Client: The target is an archaeal PadR family transcriptional regulator, or possibly one domain of it: MLRLTMLLERGLFRVYVLWMCARKPMSGDDFINVEMQHGHELSAGRLYPVLAELTEAGYLKIEEKNEHGRLHKYYTTTEAGASKLDAIKRDLGEPMKGFLLEWLRDDV

The starting minibinder is: QEKKYQNMIPSAGRTLKKQGKKKRDVGIVFLAFYVLMKKDPKKWEAAFKVADKKVKAGKFSSKDAKALAKLAQ

In silico complex, binder last:
């Protein structure tokens, strides 16, 4: 049985992933590098299941690019994913929405 | 109704950010207080008073964030 702490953390992380991928295409390495720059540990074991889940749900899409002879997967938030973000913002309302946006931007 | 509480949560979150607390813990505080405020306002008020005192004193830790999330359960 999942603890509430894990559910809260997973929910915020999903919002963060959708928001980041809505701003620009993001690879798994891009997420790991951003988190390392802010002194946060993010393992592939935590990241990739979330990317897969959101892709399967239709909130992210994958584009593969050949860069220097290696295939890289880039994730972009779909229209459905962006609509999910907008719904969350509306449900929160002010001033909670304003703080959420500040929190999301804090790493960039 | 919720207006007073709505302002208190962002204020605590911004204070933690200024103190250099981890992004993860700031997010947990935000979400846990929001959930608890919606589910049990009396429990929220008591929990916030204790937590806010620690936040203002610069003593709010990752352990405190986890305890708050558990209380919001």

Consultant: All the structures here, and all verdicts on whether binding rises, falls or holds, are computed rather than measured.

Client: Is K to L at position 17 of the binder, with A to I at position 69, a favourable change?

Consultant: No, it is predicted to be unfavourable. In the starting design, K17 on the first helix forms a salt bridge with target D106, and A69 on the fourth lies against target T5. Leucine gives up the charge and isoleucine needs more room, but the variant has no reliable binding pose to show whether either matters.

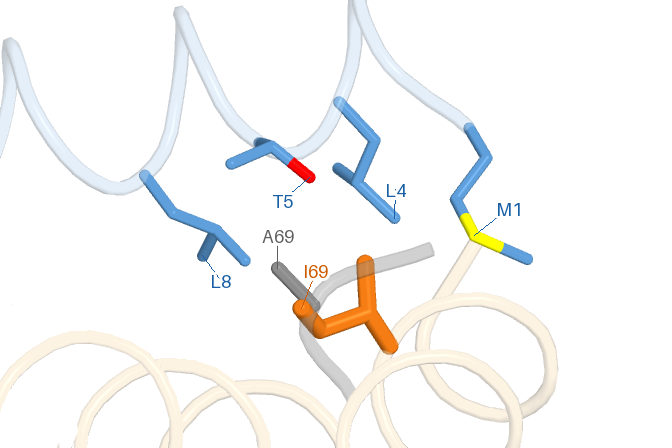
The edit A to I at position 69 is shown near target L4, T5 and L8, with the old side chain gray, the new one orange and target residues blue. Each close-up shows one of several predicted models, with close polar atoms joined by dashes; some don't hold up in repeat predictions, and the text doesn't count them.

Client: How does Q to M at position 73 affect recognition of the target?

Consultant: Predicted recognition suffers. Q73, the binder's last residue, rests on target L4. Methionine might seem a natural partner for leucine, yet the modelled complex is uncertain, and the old contact does not explain why.

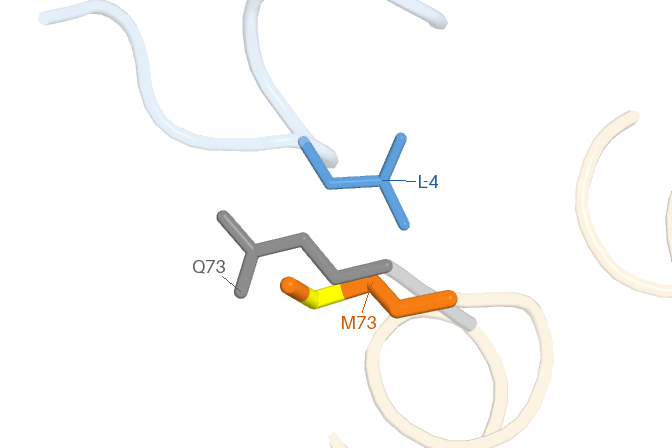
The edit Q to M at position 73 is shown with target L4.

Client: Is R to H at position 14, with I to R at position 28, likely to make the binder stickier?

Consultant: No, it is expected to be less sticky. Binder R14 lies on target F99 and pairs with E102, a role that the shorter, mostly uncharged histidine may struggle to fill. I28, on the second helix, touches target E9. Arginine could in principle pair with that acid, but no dependable pose supports this.

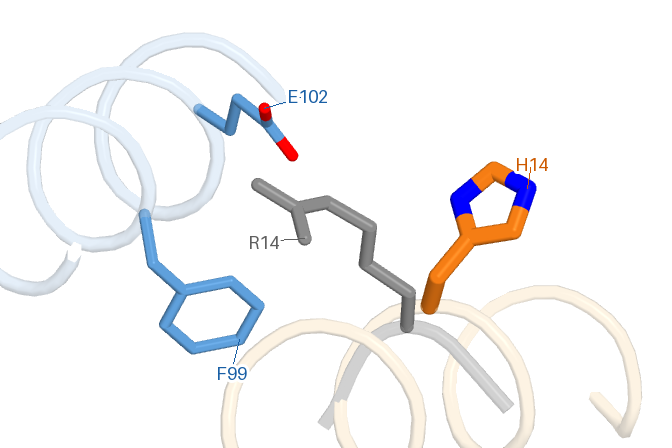
The edit R to H at position 14 is overlaid on the earlier design's pose, beside target F99 and E102.

Client: Would K to Q at position 22, with I to N at position 28, hurt the interaction?

Consultant: Yes, the prediction is that it does. Binder K22 sits in a loop and only grazes target H40, while I28 meets target E9. Both variants that make position 28 polar fare worse, which may suggest a nonpolar preference, but each includes another edit and neither docks convincingly.

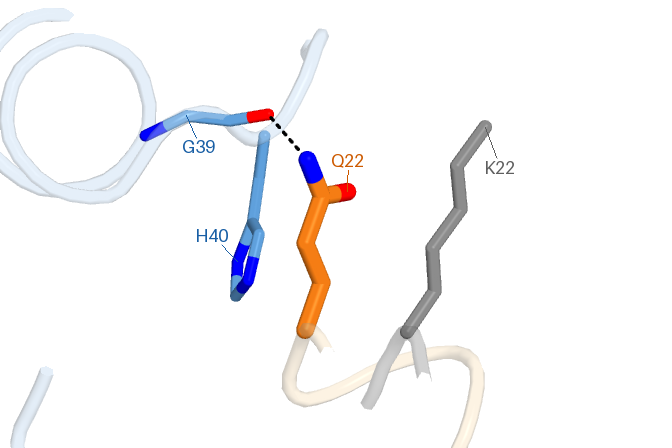
The edit K to Q at position 22 is shown with target G39 and H40.

Client: Does K to P at position 23 favour binding?

Consultant: No, it is computed to be unfavourable. Binder K23, on the second helix, lies against target Y16, H40 and W103, hydrogen bonds with W103 and forms a salt bridge with D107. Proline has no charge, little reach and no backbone NH, so it probably cannot sustain this network. The variant's placement is uncertain.

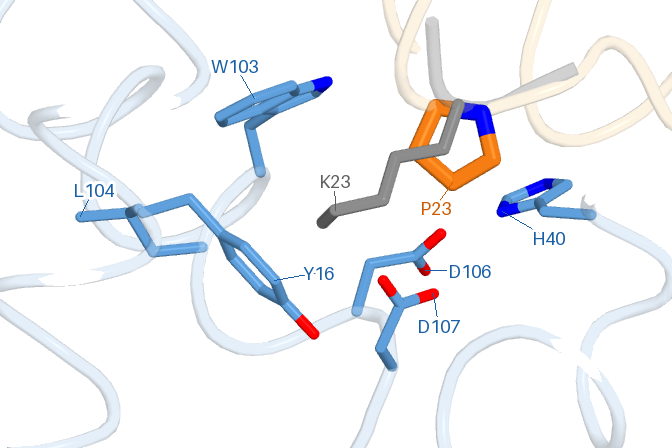
The edit K to P at position 23 is overlaid on the earlier design's pose, near target Y16, H40, W103 and D107.

Client: What happens to recognition with I to M at position 9 and K to Q at position 17?

Consultant: Recognition is predicted to suffer, so the starting design remains the current lead. Binder I9 leans on target M96, and methionine keeps it nonpolar but adds flexibility. Glutamine cannot preserve K17's salt bridge to target D106. With no trustworthy pose, I cannot separate the effects.

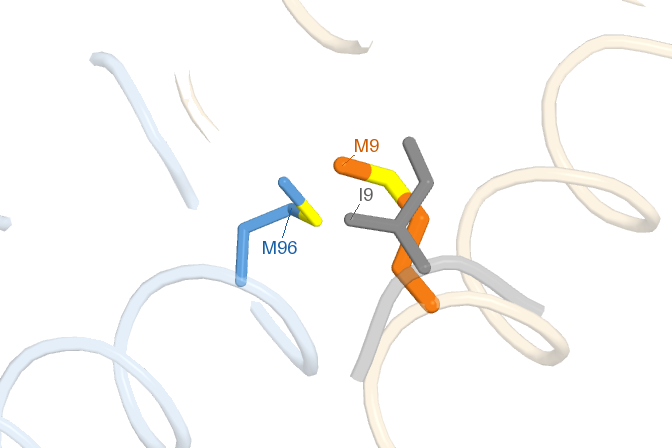
The edit I to M at position 9 is overlaid on the earlier design's pose, beside target M96.

Client: Do P to L at position 10 and G to L at position 13 make it stickier?

Consultant: Yes, it is predicted to be far stickier, and this variant becomes the current lead. Binder P10 touches target P95 and F99, while L10 also reaches M96. G13 hardly meets F99, while L13 sits against it. Binder K17 also gains contact with F99, and K23 with target V108 and the backbone of D106.

The leucines plausibly cover this hydrophobic patch better, and replacing proline and glycine may steady the first helix. The credit belongs to the pair.

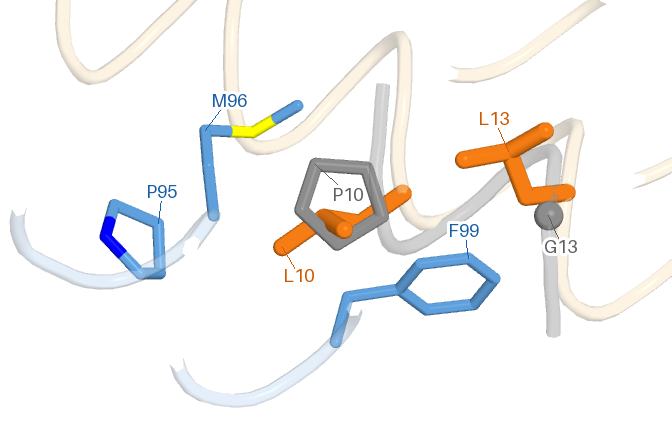
The edits P to L at position 10 and G to L at position 13 are shown with target P95, M96 and F99.

Client: Is L to A at position 31 likely to hurt?

Consultant: No, it should help according to the prediction, and it joins the current lead. Binder L31, on the second helix, contacts target L8 and L12, whereas A31 contacts L8 and G11. Glycine has no side chain, so a small partner may let the binder's helix settle closer there. Elsewhere, binder R24 comes against target R46, and K23 leaves V108.

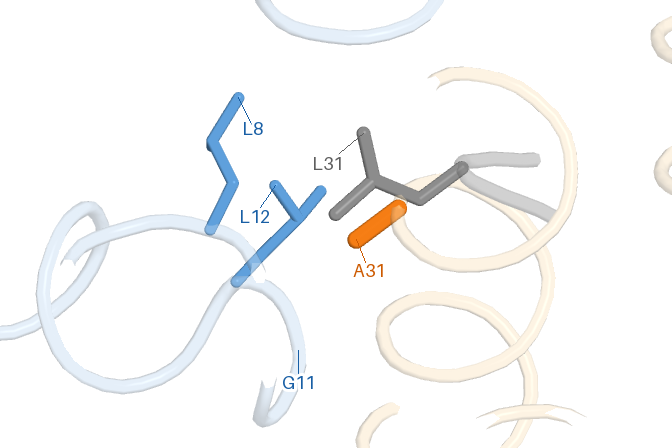
The edit L to A at position 31 is shown with target L8, G11 and L12.

Client: Are N to L at position 7 and K to N at position 17 favourable together?

Consultant: They are predicted to be neutral, and neither is kept. Binder position 7 only brushes target P95 either way. N17 gives up target F99 and the salt bridge with D106, touching V108 instead, and binder K23 loses its hydrogen bond to the D106 backbone. The salt bridge thus seems dispensable in this design, although gains could be masking losses.

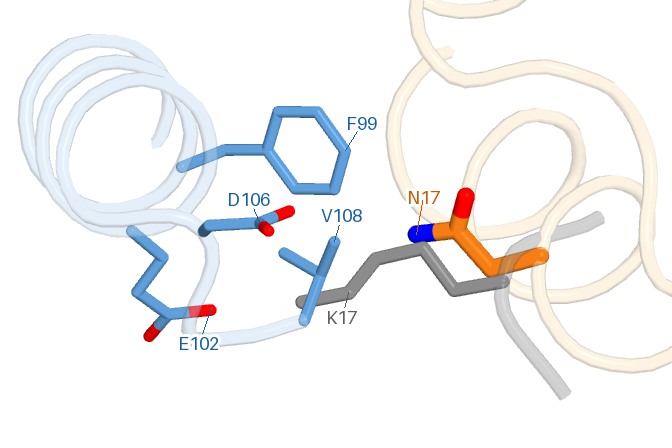
The edit K to N at position 17 is shown with target F99, E102, D106 and V108.

Client: How is recognition affected by L to V at position 10?

Consultant: Modelled recognition improves, and valine enters the current lead. It touches the same target residues as leucine: P95, M96 and F99. Nearby, binder Q6 now meets target G93 and hydrogen bonds to its backbone, and N7 settles on P95. The smaller side chain may let this end of the helix draw in. That apparently outweighs losing binder K17's contact with F99 and the hydrogen bonds from K23 and Y34 to the backbones of target D106 and D91.

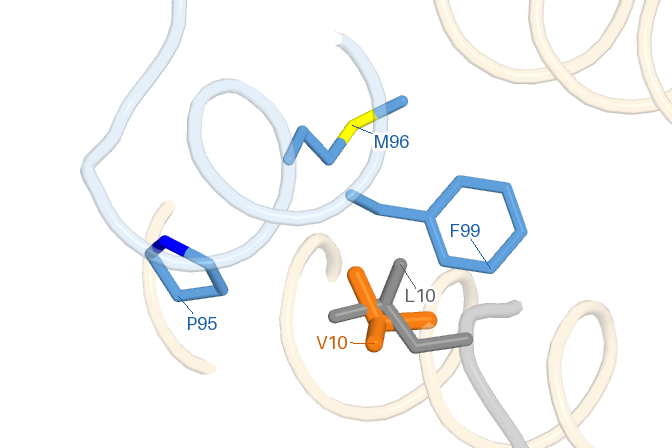
The edit L to V at position 10 is shown with target P95, M96 and F99.

Client: Would R to A at position 24 make the binder stickier?

Consultant: No, predicted binding is about unchanged, so R24 stays. It lies against target R46, positive charge beside positive charge, while alanine makes no lasting contact. Relief from repulsion may cancel the lost packing, or the position may simply matter little.

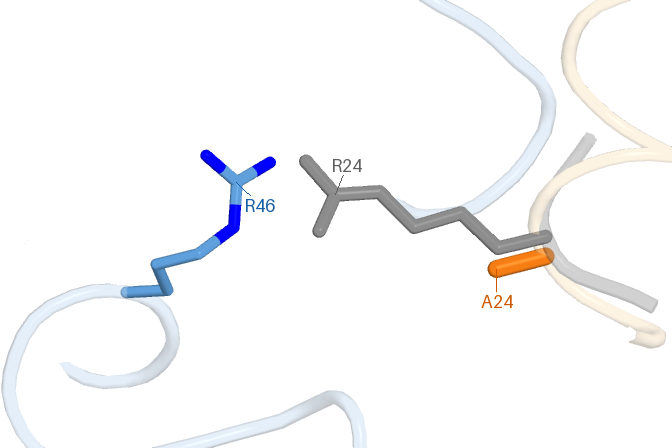
The edit R to A at position 24 is shown with target R46.

Client: Does L to I at position 13, with K to A at position 23, hurt the interaction?

Consultant: Yes, it is predicted to hurt badly, and no credible pose emerges. Binder L13 covers target F99, and isoleucine branches closer to the backbone, which may alter that fit. Alanine lacks K23's reach toward target H40 and W103 and its charge for D107. That loss echoes the proline variant, though either edit could contribute.

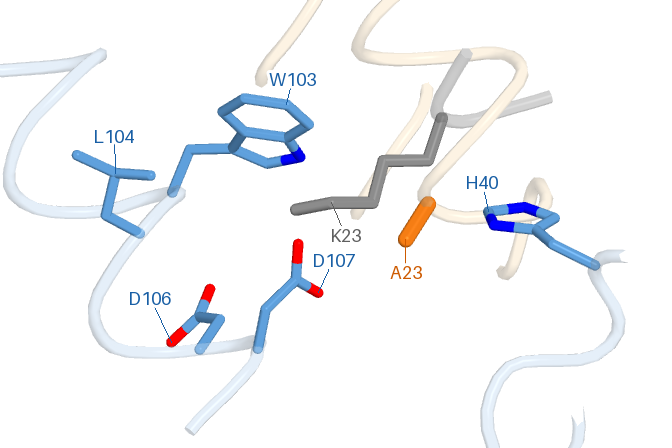
The edit K to A at position 23 is shown with target H40, W103 and D107.

Client: Is G to A at position 27 favourable?

Consultant: No, it is computed to be strongly unfavourable. Binder G27, in the second helix, lightly touches target G11, L12 and W103. Alanine presses on L12 and W103, while its neighbours lose contacts: binder V26 with W103, I28 with G11 and A31 with L8. Binder V35 and K39 pick up target E9, evidently without compensating. Alanine usually suits a helix, but here its methyl group seems to wedge the surfaces apart.

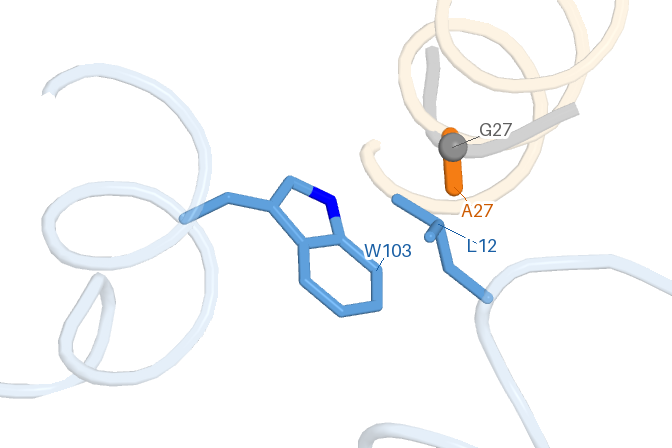
The edit G to A at position 27 is shown with target L12 and W103.

Client: What do I to L at position 9 and Y to W at position 34 do to recognition?

Consultant: Predicted recognition suffers greatly. Binder position 9 keeps its contact with target M96. Y34, on the second helix, touches target L8, D91 and L92 and hydrogen bonds to D91, whereas W34 touches I88 and L92 and loses that bond. The whole binder shifts, taking Q6 off target G93 and K23 off H40, despite gains such as a salt bridge from binder R24 to target E9. The larger ring, with no hydroxyl, is a plausible cause, but it is not tested alone.

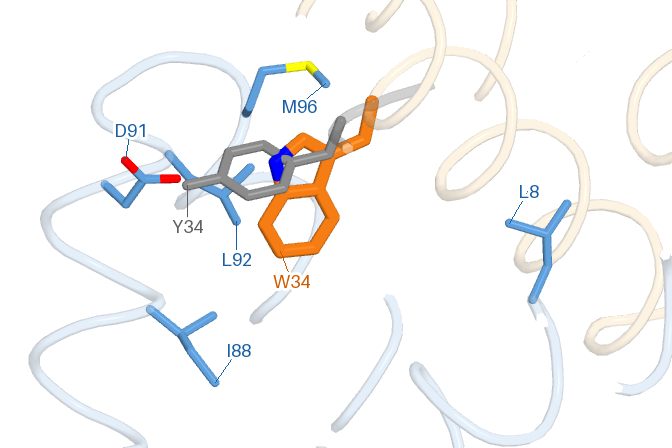
The edit Y to W at position 34 is shown with target L8, I88, D91 and L92.

Client: Is the binder stickier with K to F at position 23 and V to I at position 35?

Consultant: No, it is expected to be far less sticky. Binder F23 still lies against target H40, W103 and D107, but the hydrogen bonds and salt bridge vanish, suggesting that bulk cannot replace lysine's polar chemistry. I35 barely reaches target L8, which V35 contacts well. Binder I28 and A31 also leave target G11, and K38 loses its salt bridge with D91, so the damage may come from both edits.

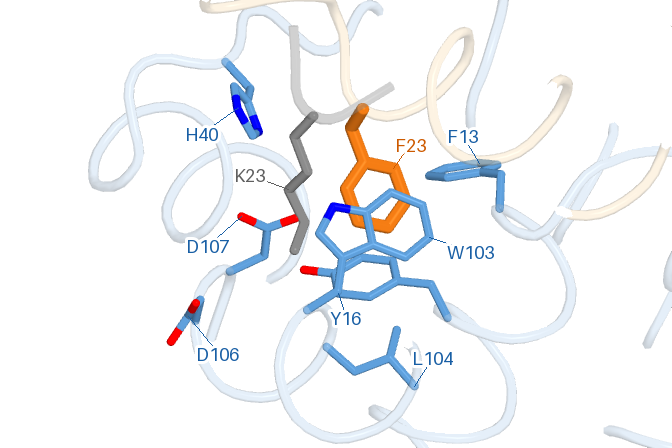
The edit K to F at position 23 is shown with target H40, W103 and D107.

Client: Would L to W at position 13, with V to R at position 35, harm the interaction?

Consultant: Yes, the predicted harm is large. Tryptophan may be too big for binder L13's place on target F99, and arginine puts a charge where V35 meets the nonpolar target L8. These remain guesses, because the variant has no well-defined pose.

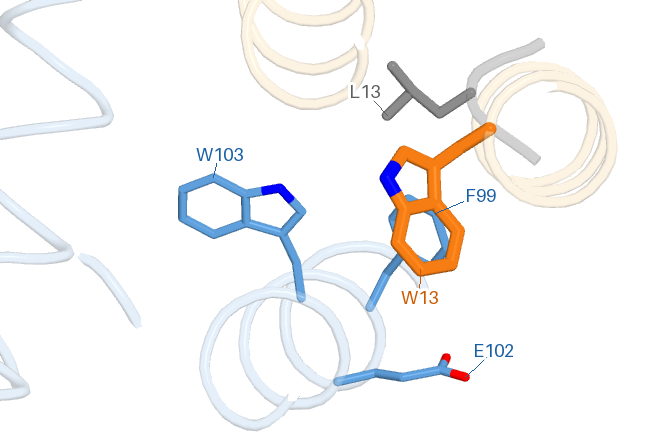
The edit L to W at position 13 is shown with target F99, E102 and W103.

Client: Which design is best overall, and what does this target want?

Consultant: The best carries P to V at position 10, G to L at position 13 and L to A at position 31. It is predicted to bind far better than the start, with a confidently modelled interface: QEKKYQNMIVSALRTLKKQGKKKRDVGIVFAAFYVLMKKDPKKWEAAFKVADKKVKAGKFSSKDAKALAKLAQ

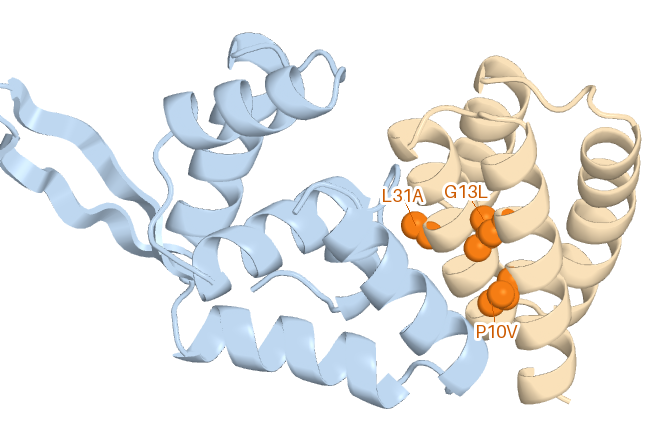
The final complex shows the target in pale blue, the binder in pale orange and side chains that differ from the start as orange spheres.

Consultant: The predictions favour moderately sized nonpolar side chains over target P95, M96 and F99: binder I9, V10 and L13, with V26 and F30 joining from the second helix. Facing target L8, G11 and L12, they favour small ones, namely glycine at binder position 27 and alanine at 31, with V35 alongside.

Around that core, the best models keep polar partners: binder K23 for target W103 and D107, R14 for E102, Y34 and K38 for D91, and Q6 for the G93 backbone. Every variant replacing K23 fares worse, while R24 appears more forgiving and K17 gives mixed evidence.

The predictions argue against adding bulk at binder positions 27 and 31 or removing the lysine at 23. Less certainly, since those edits come in pairs, they discourage tryptophan at 13 or 34 and arginine at 35.